Edits to a nanobody against a bacterial CBS domain-containing protein

Target, a bacterial CBS domain-containing protein: MYSRVEDILKEKGNQIWSVSPDDTLLTTLLKLAEKNVGALLVMDGERIAGIVSERDIVREIALHRACVLDAPIKAFMTEDVITVNSQTTVDECMQLMTRAHIRHLPVVEGGKLVGIISIGDVVKKVIEGQASMIDDLEGYITGDKFGR
Starting binder, a nanobody: EVQLVESGGGLVEAGGSLRLSCVASGLVSELKIMAWFRQVPGQEREFVSHIFTDLGITYYADSVKGRFTISRDNAKNAMYLQMNELKPDDTAVYYCAAMKPSIYGRLRPEEVDFWGQGTQVTVSS

Folding the sequences together gives this model.
């Protein structure tokens, strides 16, 4: 399995949705819903300050039994963001996401943010690779690739 | 500031093993990755392996997968590289490296924040 992050970005596009650390929880929730994404990057200028996910917000509200819509998102974000590059393989991303218990990976090239991928994007690419392998094996078995 | 000190290099016959050590000191709490690079004279530094300081997740260059094992002792701020099945092609100066950003995958020398002085590994045929 040799698909790479760059292959995901070619299909998905390089659009990055973000908020600033001082944006409110309400602003963040509205953007998550509007863009239909599970997480947003928290950007301080060009620097990745953190990442905030729907899952993290739900857990924090449940823990504190309170939803303070005016609270700044920096209070909810995860600051220790793990990134990958375009050459990282899809299998490596899946193992990393599993071991680190994360669902989103920002993609950085030469110190610059160039995209973000989700566990859904990774799983889709794995499934596509398996389907292609099955098609190749069927062609081999039926003689399409051997000839006669 | 961060200081990195390697040890454990030496001469070994092909097929043998060596264990490299790197001890970090100074402002080490900000380091998210420790790594090994190696350099043959006249060539650029080549990535070997890295480990996340907190999570312990590892990454290896293809040329060393299955032969080298990176590990870390958090209590000592030490990193180790167990090198098995050594080949003459593994002959190089091995550098300890550390960096603040959490980057997973093959690292470039430009991404490294701190370098050690290096330790020579020589594999005789």
């Amino acid at each position: 399995m040799y698909s790479r992050v760059e292959d995901i970005l070619k299909e998905k596009g390089n659009q990055i949705w973000s908020v600033s650390p001082d944006d409110t929880l309400l602003t963040t929730l509205l953007k998550l819903a509007e863009k239909n994404v599970g997480a947003l990057l928290v950007m301080d200028g060009e620097r990745i300050a953190g990442i905030v996910s729907e899952r993290d917000i739900v857990r924090e509200i449940a823990l504190h039994r309170a939803c303070v819509l005016d609270a700044p998102i920096k209070a909810f974000m995860t600051e220790d963001v793990i990134t990958v590059n375009s050459q990282t393989t899809v299998d490596e991303c899946m193992q990393l996401m599993t071991r680190a218990h994360i669902r989103h990976l920002p993609v950085v090239e030469g110190g610059k943010l160039v995209g973000i991928i989700s566990i859904g994007d990774v799983v889709k690419k794995v499934i596509e690779g398996q389907a292609s392998m099955i098609d190749d094996l069927e062609g081999y078995i039926t003689g399409d690739k051997f000839g006669r | 500031e961060v200081q990195l000190v390697e040890s454990g290099g030496g001469l070994v016959e092909a097929g043998g093993s060596l264990r490299l050590s790197c001890v970090a000191s100074g402002l080490v709490s900000e380091l998210k990755i420790m790594a090994w690079f190696r350099q043959v004279p006249g060539q650029e530094r080549e990535f070997v392996s890295h480990i996340f300081t907190d999570l312990g997740i590892t990454y290896y260059a293809d040329s060393v997968k299955g032969r080298f094992t990176i590990s870390r002792d958090n209590a000592k701020n030490a990193m180790y590289l167990q090198m098995n099945e050594l080949k003459p092609d593994d002959t190089a100066v091995y550098y300890c490296a550390a960096m603040k950003p959490s980057i997973y995958g093959r690292l470039r020398p430009e991404e490294v924040d701190f370098w050690g002085q290096g330790t020579q590994v020589t594999v005789s045929s």

The site on the target combines a loop, Asp80 to Asn85, with helix residues Glu92, Leu96, Arg99 and Ala100, plus Thr88, Val108, Gly110 and Gly111 nearby. It offers greasy patches (Ile82, Val84, Leu96), a negative charge at Asp80 and exposed backbone at Thr83. The binder meets it with its second and third binding loops, CDR2 and CDR3. In CDR2, Phe52 and Ile57 make greasy contacts, Tyr59 hydrogen-bonds to Glu92, and Asp54 sits near Asp80, like charge facing like. In CDR3, Ser102 and Tyr104 pair with Thr83 backbone to backbone. Residues are numbered straight along each chain, not by an antibody scheme.

All structures and outcomes here are computed, not measured, so experiments might disagree with them. Each trial is compared with the baseline, the best design so far.

Trial 1. What's the binding verdict on leucine 55 to glycine, serine 102 to lysine, isoleucine 103 to leucine and arginine 108 to glutamate? Ser102 hydrogen-bonds to the target's Asp80, rests on Ile82 and pairs with Thr83. The other three, one in CDR2 and two in CDR3, only graze the target.

Prediction: Unfavorable, with much weaker binding. The model finds no reliable placement for this variant, and the baseline stays. Lysine's charge should suit Asp80, so the trouble may lie in the other edits, but the contacts cannot say which.

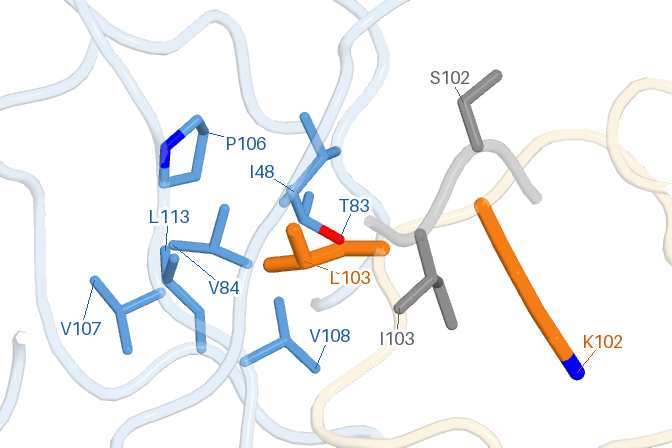
Serine 102 to lysine and isoleucine 103 to leucine, laid onto the earlier pose near the target's Thr83, Val84 and Val108; old side chains are gray, new ones orange and target residues blue. The close-ups each come from a single predicted structure, whose polar contacts are dashed; some don't hold up in repeat predictions, and the text doesn't count them.

Trial 2. I'd be thankful to know whether the variant with phenylalanine 52 to tyrosine and serine 102 to aspartate loses or gains affinity relative to the baseline. Phe52, in CDR2, lies against the target's Ile82. Ser102, in CDR3, touches Ile82 too, and also bonds with Asp80 and Thr83.

Prediction: It loses affinity, and by a large margin. The baseline stays, and the variant has no trustworthy pose. A likely reason is that aspartate 102 sets a second negative charge beside Asp80, though the tyrosine may also contribute.

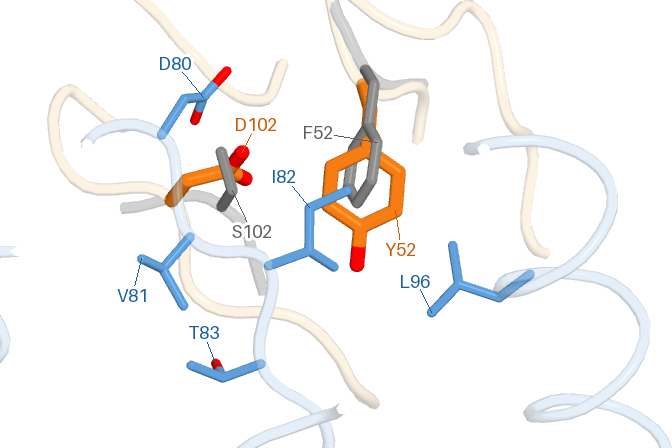
Phenylalanine 52 to tyrosine and serine 102 to aspartate, laid onto the earlier pose near the target's Asp80, Ile82 and Thr83.

Trial 3. Explain how phenylalanine 52 to isoleucine, tyrosine 59 to phenylalanine, tyrosine 104 to tryptophan and arginine 108 to lysine change binding to the target. Phe52 covers Ile82, and Tyr59 hydrogen-bonds to Glu92. Tyr104 pairs with Thr83 and lies against Val84, Thr88, Glu92 and Leu96, while Arg108 just brushes Gly110.

Prediction: They erode binding severely. The interface cannot be modelled with confidence, so the baseline stays. Tryptophan may be too bulky for the space tyrosine 104 fills, but four edits came together and none can be singled out.

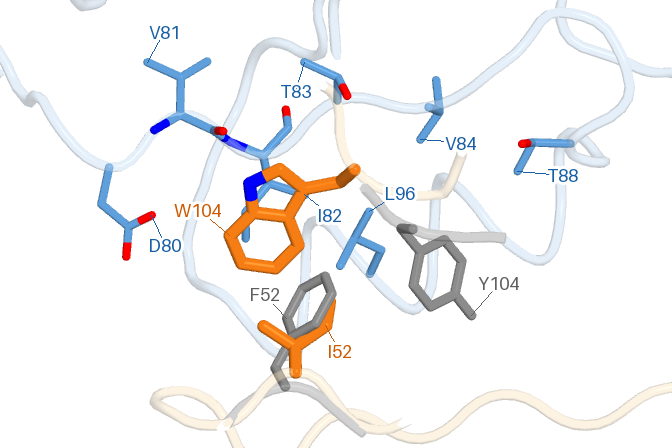
Phenylalanine 52 to isoleucine and tyrosine 104 to tryptophan, laid onto the earlier pose near the target's Ile82, Val84, Thr88 and Leu96.

Trial 4. I'd welcome your opinion on whether leucine 55 to glutamine, serine 102 to isoleucine and arginine 108 to serine push the affinity of the binder up or down. Leu55 lightly touches Ile82 and Ala100, Ser102 bonds with Asp80 and Thr83, and Arg108 skims Gly110.

Prediction: Down, clearly. The baseline stays. Isoleucine 102 keeps its backbone bonds to Thr83 and gains greasy contact with Asp80, Val81 and Ile82, while serine 108 loses touch with the target. The likely cost is the hydrogen bond to Asp80, which isoleucine's side chain cannot make.

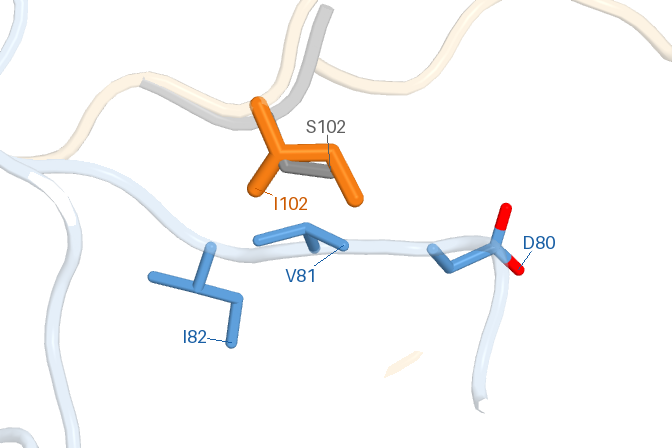
Serine 102 to isoleucine beside the target's Asp80, Val81 and Ile82.

Trial 5. Is the variant with tyrosine 104 to histidine and arginine 108 to tyrosine worth synthesizing if the goal is tighter binding? Both residues are in CDR3. Tyr104 pairs with Thr83 and reaches Val84, Thr88, Glu92 and Leu96, and Arg108 sits at the edge by Gly110.

Prediction: No, it probably binds far worse. No dependable pose emerges, and the baseline stays. Histidine is smaller and more polar than tyrosine, so it may fill the space near Val84 and Leu96 less well.

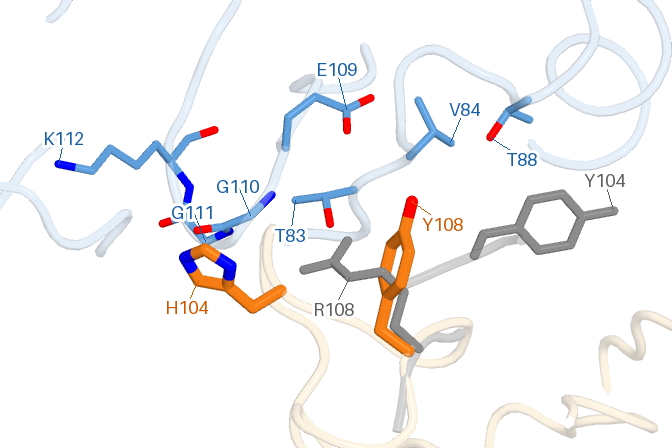
Tyrosine 104 to histidine and arginine 108 to tyrosine, laid onto the earlier pose near the target's Thr83, Val84, Thr88 and Gly110.

Trial 6. Is the variant with phenylalanine 52 to glutamine, aspartate 54 to glutamate and isoleucine 103 to valine a stronger binder than the baseline? Phe52 lies on Ile82, Asp54 sits near the like-charged Asp80, and Ile103 has only slight contact with Thr83.

Prediction: No, much weaker. The baseline stays. Glutamine 52 now just skims Ile82, glutamate 54 keeps the same awkward charge near Asp80, and valine 103 does no more than isoleucine did. Leu55 gains contact with Ala100. Swapping a greasy ring for a polar chain at 52 is the likeliest loss.

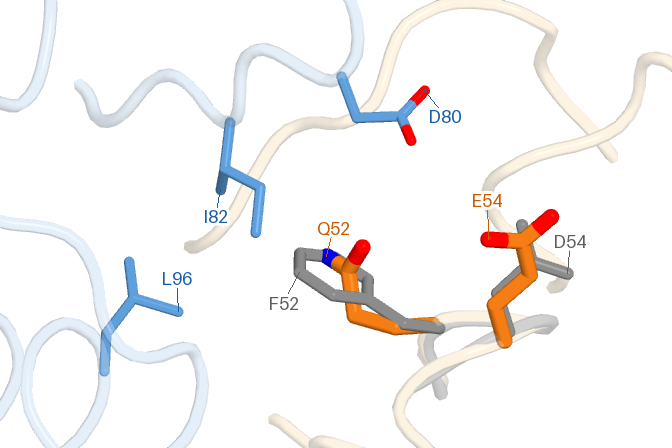
Phenylalanine 52 to glutamine and aspartate 54 to glutamate near the target's Asp80, Ile82 and Leu96.

Trial 7. What's the binding verdict on leucine 55 to asparagine and isoleucine 103 to phenylalanine? Leu55 touches Ile82 and Ala100 lightly, and Ile103 does the same with Thr83.

Prediction: Unfavorable, with much weaker binding. The baseline stays, and the pose is unreliable. Such light contacts do not explain so large a drop; the extra bulk of phenylalanine 103 is one possibility.

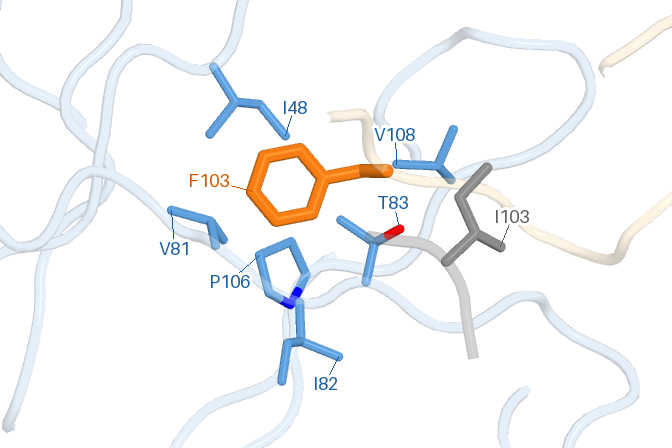
Isoleucine 103 to phenylalanine, laid onto the earlier pose near the target's Val81, Ile82, Thr83 and Val108.

Trial 8. Could you tell me whether the variant with leucine 55 to arginine, tyrosine 59 to tryptophan and tyrosine 104 to arginine loses or gains affinity relative to the baseline? Leu55 barely meets the target, Tyr59 hydrogen-bonds to Glu92, and Tyr104 joins Thr83 while covering Val84 and Leu96.

Prediction: It loses a great deal of affinity. The model cannot place the variant convincingly, and the baseline stays. A charged arginine in place of an aromatic ring probably sits poorly beside Val84 and Leu96, though the other edits may share the blame.

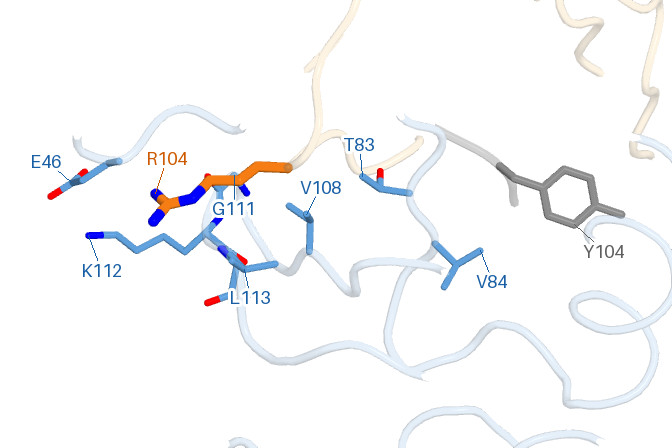
Tyrosine 104 to arginine, laid onto the earlier pose near the target's Thr83, Val84 and Lys112.

Trial 9. Explain how isoleucine 103 to histidine and tyrosine 104 to phenylalanine change binding to the target. Ile103 scarcely touches Thr83. Tyr104 pairs with Thr83 and lies against Val84, Thr88, Glu92 and Leu96.

Prediction: They boost binding, and this variant becomes the new baseline. Histidine 103 hydrogen-bonds to Thr83 and contacts Val84 and Asn85. Phenylalanine 104 keeps the Thr83 pairing but not the Val84 contact. Elsewhere, Leu55 gains a backbone hydrogen bond to Arg99, while Tyr59 loses Glu92. Histidine's polar ring probably helps, but the two edits were not tested apart.

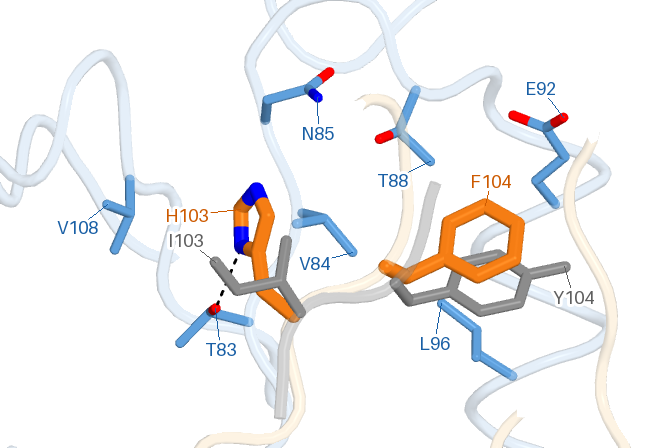
Isoleucine 103 to histidine and tyrosine 104 to phenylalanine near the target's Thr83, Val84, Asn85 and Leu96.

Trial 10. Do phenylalanine 104 to tyrosine, glycine 105 to glutamine and arginine 106 to lysine push the affinity of the binder up or down? Phe104 pairs with Thr83 and contacts Thr88, Glu92 and Leu96. Gly105 and Arg106 only graze Asn85.

Prediction: Down, a long way. The pose is not credible, and the baseline stays. Glutamine adds a side chain where glycine had none, which may crowd the loop, but the contacts do not settle the matter.

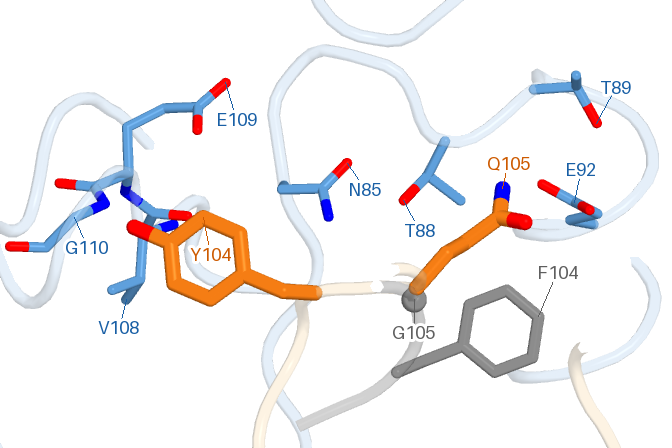
Phenylalanine 104 to tyrosine and glycine 105 to glutamine, laid onto the earlier pose near the target's Asn85, Thr88 and Glu92.

Trial 11. Is the variant with glutamate 30 to serine, leucine 55 to glutamate, histidine 103 to tyrosine and phenylalanine 104 to tryptophan worth synthesizing if the goal is tighter binding? Glu30, in CDR1, has no steady contact. Leu55 bonds to Arg99 through its backbone and touches Ala100, His103 bonds to Thr83, and Phe104 reaches Leu96.

Prediction: No, it probably binds far worse. The modelled complex is too uncertain to read, and the baseline stays. Both new rings in CDR3 are larger than the old ones and may not fit, though the edits cannot be separated.

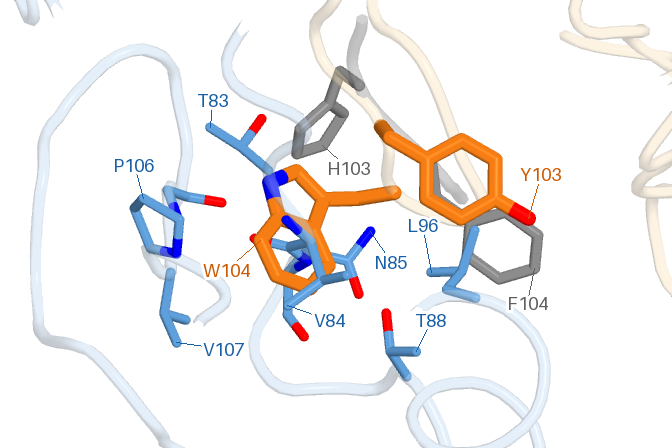
Histidine 103 to tyrosine and phenylalanine 104 to tryptophan, laid onto the earlier pose near the target's Thr83, Val84, Asn85 and Leu96.

Trial 12. Is the variant with phenylalanine 104 to isoleucine and glutamate 111 to arginine a stronger binder than the baseline? Phe104 pairs with Thr83 and contacts Thr88, Glu92 and Leu96, while Glu111, late in CDR3, lightly meets Gly111 of the target.

Prediction: No, much weaker. No firm pose results, and the baseline stays. Isoleucine lacks the aromatic ring that phenylalanine lays against the helix, a plausible cause, though the charge reversal at 111 may matter too.

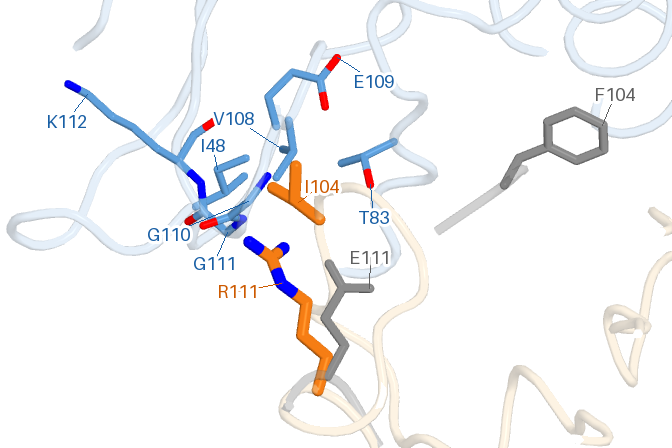
Phenylalanine 104 to isoleucine and glutamate 111 to arginine, laid onto the earlier pose near the target's Thr83, Val108 and Gly111.

Trial 13. What's the binding verdict on leucine 55 to glutamate, serine 102 to lysine, arginine 106 to proline and glutamate 110 to serine? Leu55 bonds to Arg99 through its backbone and touches Ala100. Ser102 now contacts Ile82 and bonds with Thr83 through its backbone, Arg106 grazes Asn85, and Glu110 touches nothing steadily.

Prediction: Favorable, with stronger binding, so this is the new baseline. Lysine 102 forms a salt bridge with Asp80 and keeps the older contacts, while the binder's Lys32 gives up its own bridge there. Glutamate 55 keeps its backbone bond to Arg99 but lies near Asp80, an unhelpful like charge. Opposite charges at 102 and Asp80 are the likeliest gain, not an isolated one.

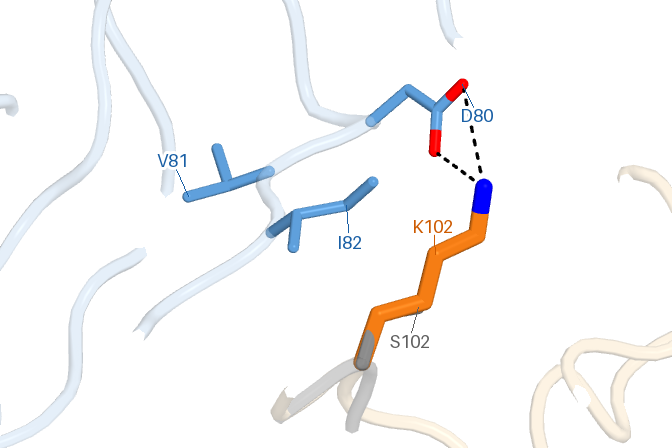
Serine 102 to lysine beside the target's Asp80, Val81 and Ile82.

Trial 14. Please tell me whether the variant with lysine 102 to arginine, histidine 103 to serine and phenylalanine 104 to leucine loses or gains affinity relative to the baseline. Lys102 bridges to Asp80, His103 hydrogen-bonds to Thr83 and contacts Asn85, and Phe104 lies against Thr88, Glu92 and Leu96.

Prediction: It loses much affinity. The pose cannot be trusted, and the baseline stays. Arginine keeps the positive charge, so the loss may come more from replacing two rings with smaller, non-aromatic side chains.

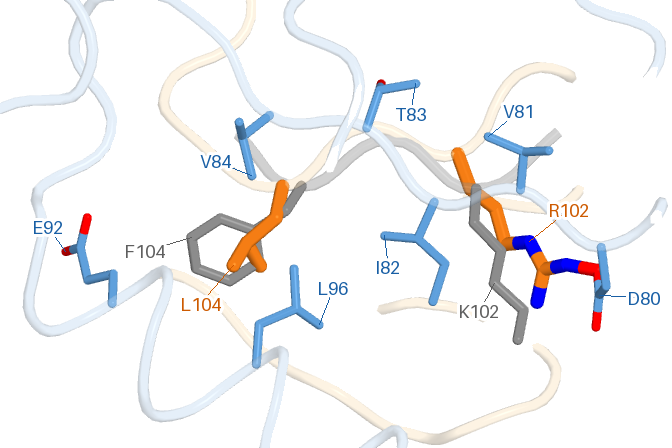
Lysine 102 to arginine and phenylalanine 104 to leucine, laid onto the earlier pose near the target's Asp80, Thr83 and Leu96.

Trial 15. Explain how isoleucine 33 to threonine, proline 101 to serine and valine 112 to leucine change binding to the target. Ile33 is in CDR1 and the others are in CDR3; none has steady contact with the target.

Prediction: They boost binding, and the variant becomes the baseline. The new residues do not touch the target either. His103 even loses a hydrogen bond to Thr83's backbone, and Asp54 again sits near Asp80. The contacts do not explain the gain; an effect on the binder's own loops is possible but unproven.

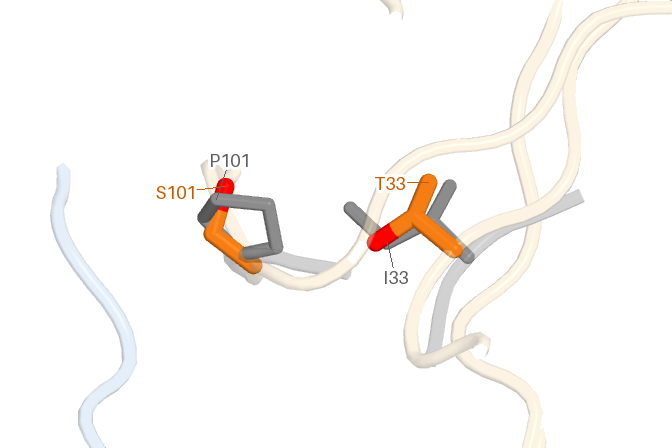
Isoleucine 33 to threonine and proline 101 to serine, with no target residue close enough to be drawn.

Trial 16. I'd welcome your opinion on whether glutamate 55 to aspartate, phenylalanine 104 to tyrosine, proline 106 to phenylalanine and arginine 108 to phenylalanine push the affinity up or down. Glu55 bonds to Arg99 through its backbone, Phe104 pairs with Thr83, Pro106 grazes Asn85, and Arg108's side chain hydrogen-bonds to the backbone of Gly110.

Prediction: Down, by a large margin, so the baseline stays. Tyrosine 104 regains Val84 and phenylalanine 106 gains a backbone bond to Asn85, but aspartate 55 only skims Arg99 and phenylalanine 108 only skims Glu109. The lost hydrogen bonds probably outweigh the gains.

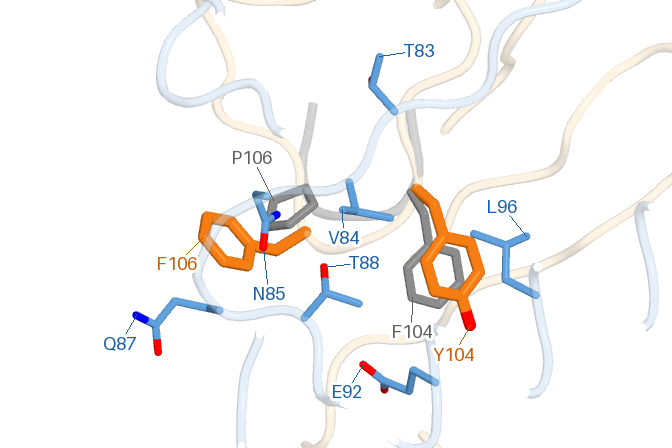
Phenylalanine 104 to tyrosine and proline 106 to phenylalanine near the target's Thr83, Val84, Asn85 and Leu96.

The best design overall is the variant from trial 15, predicted to bind far better than the starting nanobody: EVQLVESGGGLVEAGGSLRLSCVASGLVSELKTMAWFRQVPGQEREFVSHIFTDEGITYYADSVKGRFTISRDNAKNAMYLQMNELKPDDTAVYYCAAMKSKHFGPLRPSELDFWGQGTQVTVSS

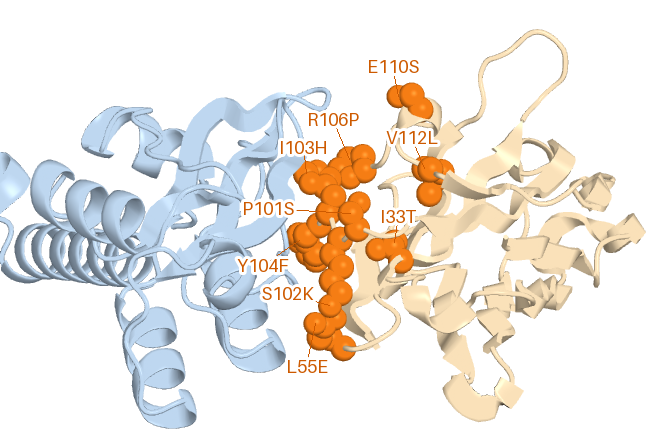
The whole final complex, with the target pale blue, the binder pale orange and the side chains that differ from the start shown as orange spheres.

What does this target want from a binder? The predictions favor a positive side chain at 102 to answer Asp80, and lysine is the one that succeeds; aspartate and isoleucine there accompany losses. They favor histidine at 103, near Thr83 and Asn85, and phenylalanine at 104, against Thr88 and Leu96. Larger, smaller or charged replacements at 104 all came in losing trials, as did a return to tyrosine, always alongside other edits. Phenylalanine at 52 suits Ile82, and every substitute tried there came with a large loss. Arginine at 108 is worth keeping for its bond to Gly110. Position 55 is less clear: glutamate appears in both a losing and a winning trial, and its backbone bond to Arg99 may matter more than its side chain. Avoid adding negative charge near Asp80 without a clear return, and avoid disturbing several CDR3 contacts at once. Since most edits were tested in groups, these are leanings, not rules.